Researcher: The target is a subtilisin inhibitor domain-containing protein.

Target sequence: MITSEQKEKLRGWFAGRLPDDLFEELTEVTVDREEITVIGRIPAPRLAEDVSATERAAAVEGRIQEFRERTRESRIEVAREAEHKFRRKVSWGVECGTERALFTHVAAPVMTRLRQPERQVLDTLIAGGVARSRSEALAWCVRLVQRHTDDWLSELRGVNGNFEALRAREGALCTKQYDPVVVTVVGVWQGQRVSYERTFANECVKSSYGAGLFAF

Starting minibinder: GRVEEARRLFARLIRLSQISGPDMDDAFREAESAAESLVRILFADEEDGENRSYLPSGVKKDKNGKVVGSRIRLSSAAQIEILRRLQKLERQ

Predicted starting complex, target first:
Amino acid sequence: MITSEQKEKLRGWFAGRLPDDLFEELTEVTVDREEITVIGRIPAPRLAEDVSATERAAAVEGRIQEFRERTRESRIEVAREAEHKFRRKVSWGVECGTERALFTHVAAPVMTRLRQPERQVLDTLIAGGVARSRSEALAWCVRLVQRHTDDWLSELRGVNGNFEALRAREGALCTKQYDPVVVTVVGVWQGQRVSYERTFANECVKSSYGAGLFAF
Amino acid sequence: GRVEEARRLFARLIRLSQISGPDMDDAFREAESAAESLVRILFADEEDGENRSYLPSGVKKDKNGKVVGSRIRLSSAAQIEILRRLQKLERQ
Repeated sequence: MITSEQKEKLRGWFAGRLPDDLFEELTEVTVDREEITVIGRIPAPRLAEDVSATERAAAVEGRIQEFRERTRESRIEVAREAEHKFRRKVSWGVECGTERALFTHVAAPVMTRLRQPERQVLDTLIAGGVARSRSEALAWCVRLVQRHTDDWLSELRGVNGNFEALRAREGALCTKQYDPVVVTVVGVWQGQRVSYERTFANECVKSSYGAGLFAF
Repeated sequence: GRVEEARRLFARLIRLSQISGPDMDDAFREAESAAESLVRILFADEEDGENRSYLPSGVKKDKNGKVVGSRIRLSSAAQIEILRRLQKLERQ
């Protein structure tokens, strides 16, 4: 079991060991039995405001690819030292603009036995084409549970479908800079198609709303 | 039959919910169509309720009206209920 103290030591070690110019900010150091995952923020590409969303996405992808290739040797050296010291592989990733990318993952086997009702869930997922195997179907189920903590449905139920009643989290501190973001949400609410649009003064204000509905 | 169609529609929604990017208009329309069909199959014999809330599609635009983010927001609670209903239909 990995303790909070062990996690703090890992984060501190990476904060001190990583080259100062590798990331703008070290945003995540996570560890389990198999690996250490290290994520850092890198600068988004500077683009004209009138470029298309397609061009913007391609520029971010190119920035991430350039970073990955340019820093490969440095990352290998750090990972080798970390593996020697902590007995774990290092997986790297970045945050660039609104994108998050992991360069590698360690998939570890997990063994379990399932009773017939649970097996039937997996087989339904296979029969429909969601998964190609019981192993893949099980992984899909675990990811579903992981995502459940961001369930916008529960928040919207709490306000009885009233989108305007979704409120900012108390104590959020945001700049007053006006850099507006317009969010349009379209879907089905209790069998009825709905469309809701809201303008937020800036990304910080948008992010201050606790409802996962606006999180994208 | 209807079971096979419901399975296919669920898988389609799952695949569409994994897509993100700047130009999602066709994906949104396809997801809405799939969700409507799926609701007709799985909830035909029950009263409407909060379990029929599946599919907020989201578009984020900057100050110039350009899309800077978009995705399909399939609730985890909805996915769980769809799967439960699908198994119920399979037993029939």

Modeller: All structures and binding outcomes here are computed predictions, not assay measurements.

Researcher: For tighter binding, is a binder mutant with V to L at position 67 and Q to R at position 79 worth synthesizing?

Modeller: No, it is predicted to bind far worse, so the starting design stays. Binder V67 only grazes target A53, while Q79, in helix 3, rests against target L144. The mutant cannot be placed reliably, so contacts cannot explain the drop.

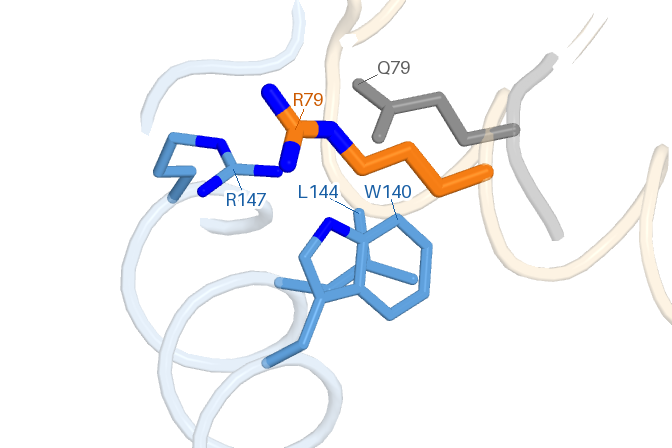
Q to R at position 79, overlaid on the earlier pose near target W140, L144 and R147, with the old side chain gray, the new orange and target residues blue. Only one of the repeated predictions is pictured each time, with dashes for its possible hydrogen bonds; the description keeps to bonds found in a majority of the models.

Researcher: With P to F at position 56 and R to Y at position 73, would binding remain the same?

Modeller: No, predicted binding increases, and both replacements are kept. In binder strand 1, proline touches only target W152; phenylalanine also reaches L156, F163, V185, G187, V188, W189 and L213, apparently filling a hydrophobic pocket. In strand 2, tyrosine loses some of arginine's hydrogen bonds but lies against target W152 and L213. Either replacement could supply the gain.

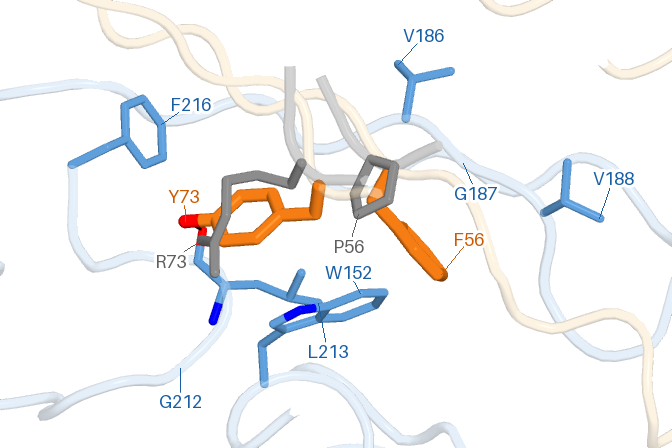
P to F at position 56 and R to Y at position 73, with target W152, V188 and L213.

Researcher: What's the verdict on R to G at position 52 with F to V at position 56?

Modeller: Unfavorable: much weaker predicted binding than the best design so far. Glycine keeps the loop's backbone hydrogen bond to target G191 and adds Q190, but valine hardly reaches target V185 and V186. It is probably too short for the pocket.

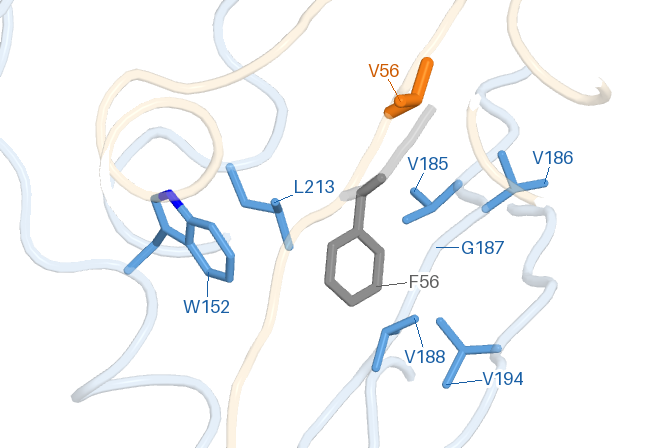
F to V at position 56, with target W152, V185 and V186.

Researcher: Up, down or flat after R to V at position 52, F to S at position 56 and K to Y at position 60?

Modeller: Sharply down, in the prediction. No dependable pose emerges. Small, polar serine seems ill suited to the pocket, and tyrosine cannot reproduce lysine's salt bridge with target E203, but neither explanation is isolated.

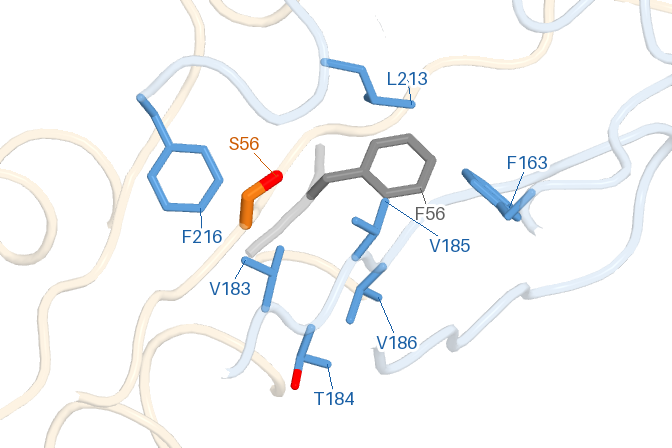
F to S at position 56, with target F163, V185 and L213.

Researcher: How do F to L at position 56 and K to L at position 60 affect recognition of the target?

Modeller: Predicted recognition suffers. Binder L56 is hydrophobic but reaches only target W152, V185 and G187. Binder L60 still lies against target V181, K206 and F216, yet loses the E203 salt bridge and the hydrogen bond to F216's backbone.

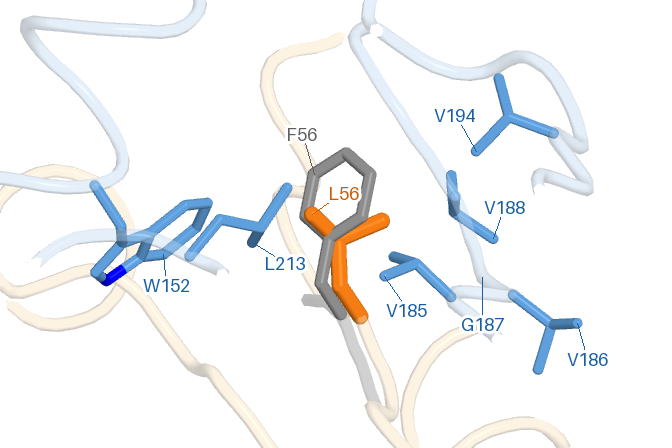
F to L at position 56, with target W152, V185 and G187.

Researcher: After S to L at position 53 and K to W at position 63, does binding go down?

Modeller: Yes, computed binding falls. Serine touches target W189 and hydrogen-bonds to Q190's backbone; leucine, lacking a hydroxyl, finds no lasting partner. Tryptophan, despite its bulk, only skims target P180, where lysine nestles.

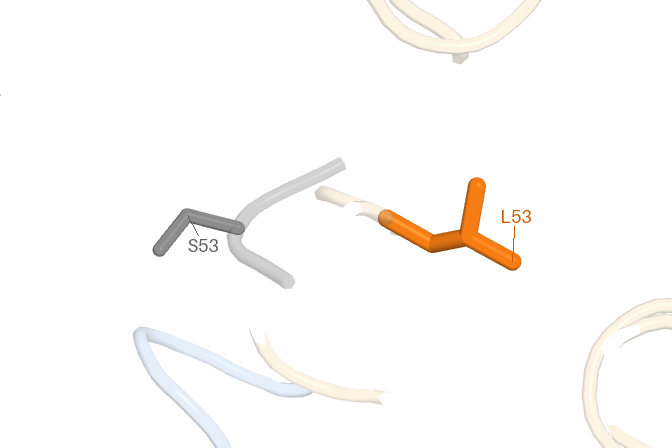
S to L at position 53, with the old binder overlaid on the new pose and no target residue near enough to draw.

Researcher: Is R to E at position 52 with F to Y at position 56 worth making?

Modeller: No, it is expected to bind worse. Glutamate trades the backbone bond with target G191 for a salt bridge to R157. Tyrosine retains target W152, F163, V185 and G187 but loses the other pocket contacts, perhaps because its hydroxyl fits poorly among nonpolar side chains.

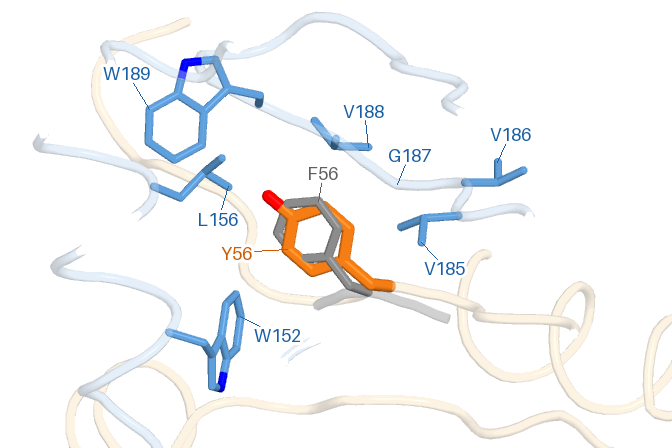
F to Y at position 56, with target W152, L156 and V185.

Researcher: Would binding hold steady with F to M at position 28, S to N at position 57 and S to M at position 76?

Modeller: No, modelled binding decreases greatly. Binder M28 loses the ring's contact with target V186, though N57 keeps its backbone bond there and adds packing. Binder position 76 exchanges a hydrogen bond to target D150 for contact with L144. The damage cannot be assigned to one replacement.

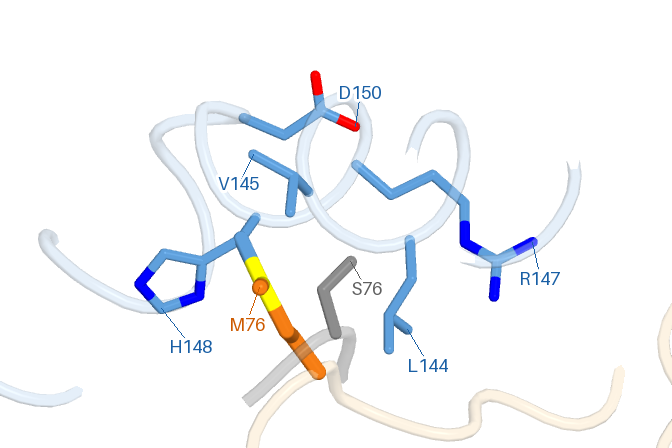
S to M at position 76, with target L144, H148 and D150.

Researcher: What's the verdict on E to T at position 50 and K to W at position 61?

Modeller: Unfavorable: weaker predicted binding. The shorter threonine nearly loses touch with target Q190. Tryptophan leans on target V182, but the backbone hydrogen bond there disappears, suggesting that the pairing between binder and target strands frays.

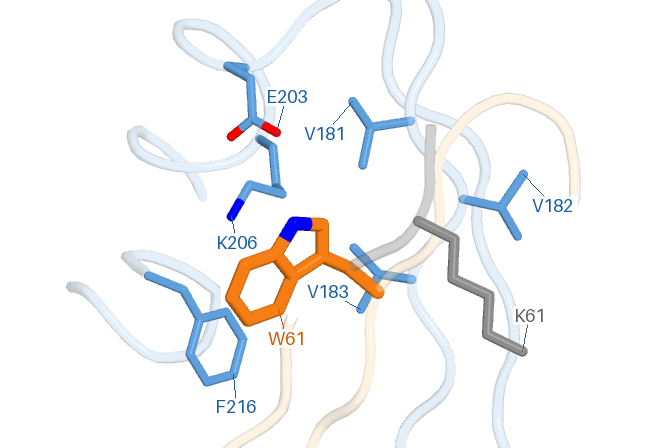
K to W at position 61, with target V181, V182 and V183.

Researcher: Up, down or flat for F to W at position 28 and G to F at position 58?

Modeller: Down, by prediction. Binder F58 gains packing against target V185, L213, F214 and F216, but W28 scarcely meets target V186. Binder F56 also loses target L156 and L213, so the added ring may compete with it for space.

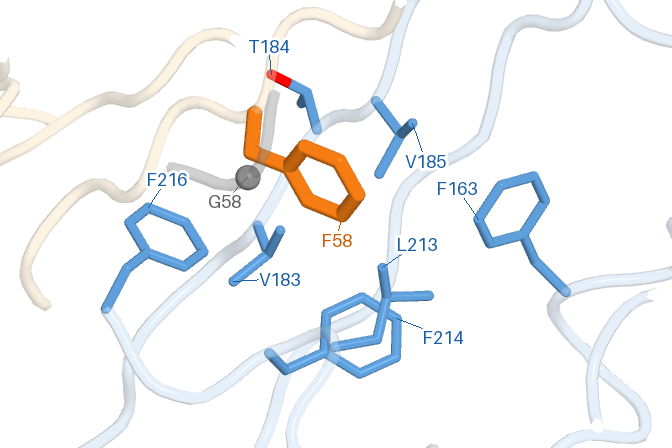
G to F at position 58, with target V185, L213, F214 and F216.

Researcher: What happens to recognition with S to R at position 76 and I to Y at position 80?

Modeller: It is predicted to suffer. Arginine gives up the bond to target D150, reaching R143's backbone and L144 instead. Tyrosine loses most of isoleucine's contact with target L144, and binder L83 leaves target T124 and L125. The larger side chains may unseat helix 3.

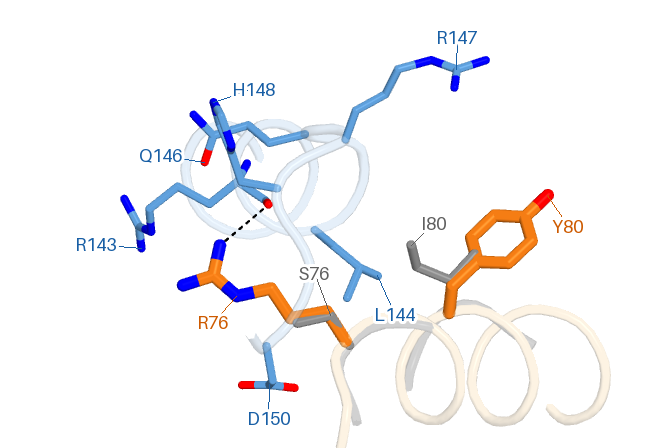
S to R at position 76 and I to Y at position 80, with target R143, L144 and D150.

Researcher: Does binding drop after S to N at position 57, V to L at position 59 and R to G at position 71?

Modeller: Yes, predicted binding drops steeply. Strand 1 keeps its backbone bonds to target V186 and T184, but glycine loses arginine's hydrogen bond to target A215 and most contact with F216. Binder helix 1 also loses contacts with target A127, G128 and G129.

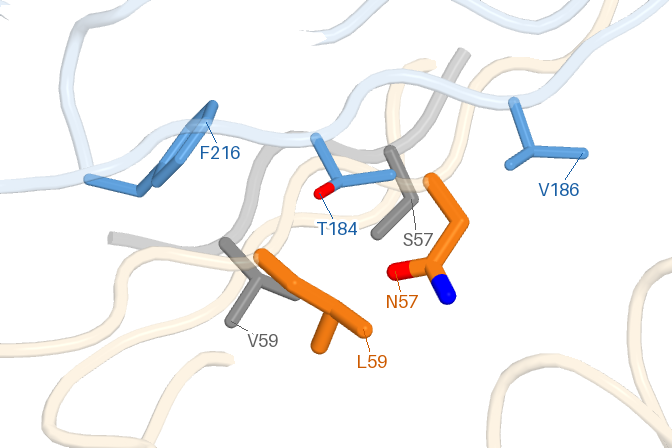
S to N at position 57 and V to L at position 59, with target T184, V186 and F216.

Researcher: Is a mutant with Y to T at position 54, R to K at position 71 and A to E at position 77 worth synthesizing?

Modeller: Yes, likely: predicted binding improves, and all three join the best design so far. Threonine swaps contact with target V188 for W189 and hydrogen-bonds to Q190's backbone. Lysine stays against target F216 without the A215 bond. Where alanine only brushes target D150, glutamate meets H148 and forms a salt bridge with R157. These polar pairings plausibly help, though their shares are unknown.

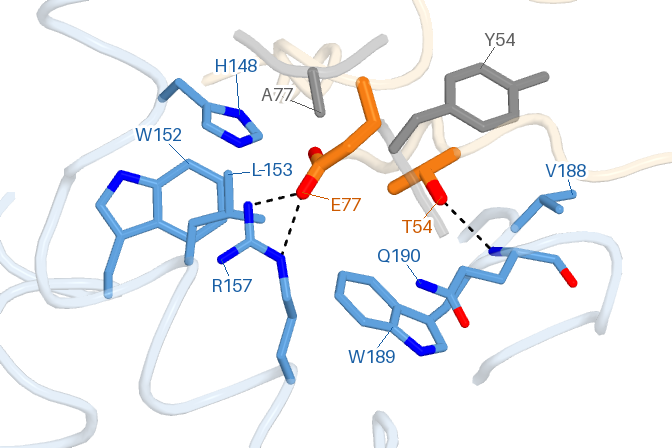
Y to T at position 54 and A to E at position 77, with target H148, R157, W189 and Q190.

Researcher: Would binding be unchanged by F to S at position 10, L to P at position 86 and E to Q at position 90?

Modeller: No, computed binding decreases. Serine loses the ring's packing against target W140, while proline and glutamine give up contacts with target T124, including a hydrogen bond. Proline may also distort helix 3.

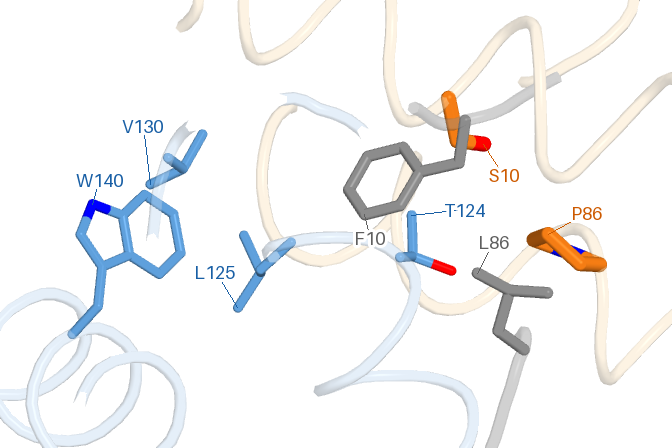
F to S at position 10 and L to P at position 86, with target T124 and W140.

Researcher: What's the verdict on N to P at position 51 and Q to L at position 87?

Modeller: Favorable: stronger predicted binding, and both are kept. Leucine forfeits glutamine's hydrogen bond to target T124 but sits against Q120, V121 and T124, suggesting that this helical patch suits nonpolar packing. Binder position 51 hardly meets the target either way, so contacts reveal no role for proline.

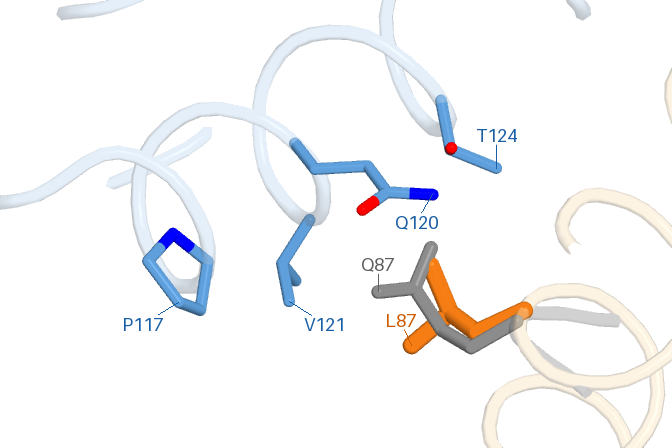
Q to L at position 87, with target Q120, V121 and T124.

Researcher: Which design is best overall?

Modeller: The one carrying P51, T54, F56, K71, Y73, E77 and L87. It has a confidently modelled interface and is predicted to bind far better than the start.

Final sequence: GRVEEARRLFARLIRLSQISGPDMDDAFREAESAAESLVRILFADEEDGEPRSTLFSGVKKDKNGKVVGSKIYLSSEAQIEILRRLLKLERQ

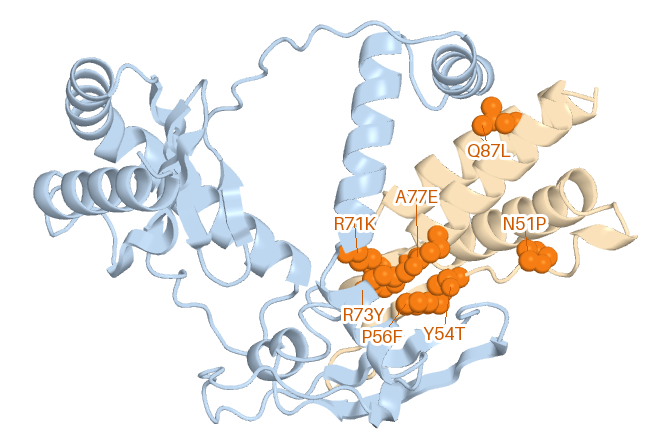
The final complex, with the target pale blue, the binder pale orange and side chains differing from the start as orange spheres.

Researcher: What does this target want from a binder?

Modeller: The predictions favor a strand whose backbone, at binder positions 55, 57, 59 and 61, pairs with target V188, V186, T184 and V182. They favor phenylalanine at 56 in the pocket around target W152, with tyrosine at 73 nearby. Around this core, they prefer small hydroxyl residues at 53 and 54, lysine at 60 facing target E203, and glutamate at 77 facing target R157. Hydrophobic binder F10, I80, L86 and L87 cover target W140, L144, T124 and V121.

They disfavor smaller or more polar residues at 56, extra bulk at 58, 61, 76 and 80, glycine at 71 and proline at 86. Because every mutant combines replacements, each single-position preference remains an inference.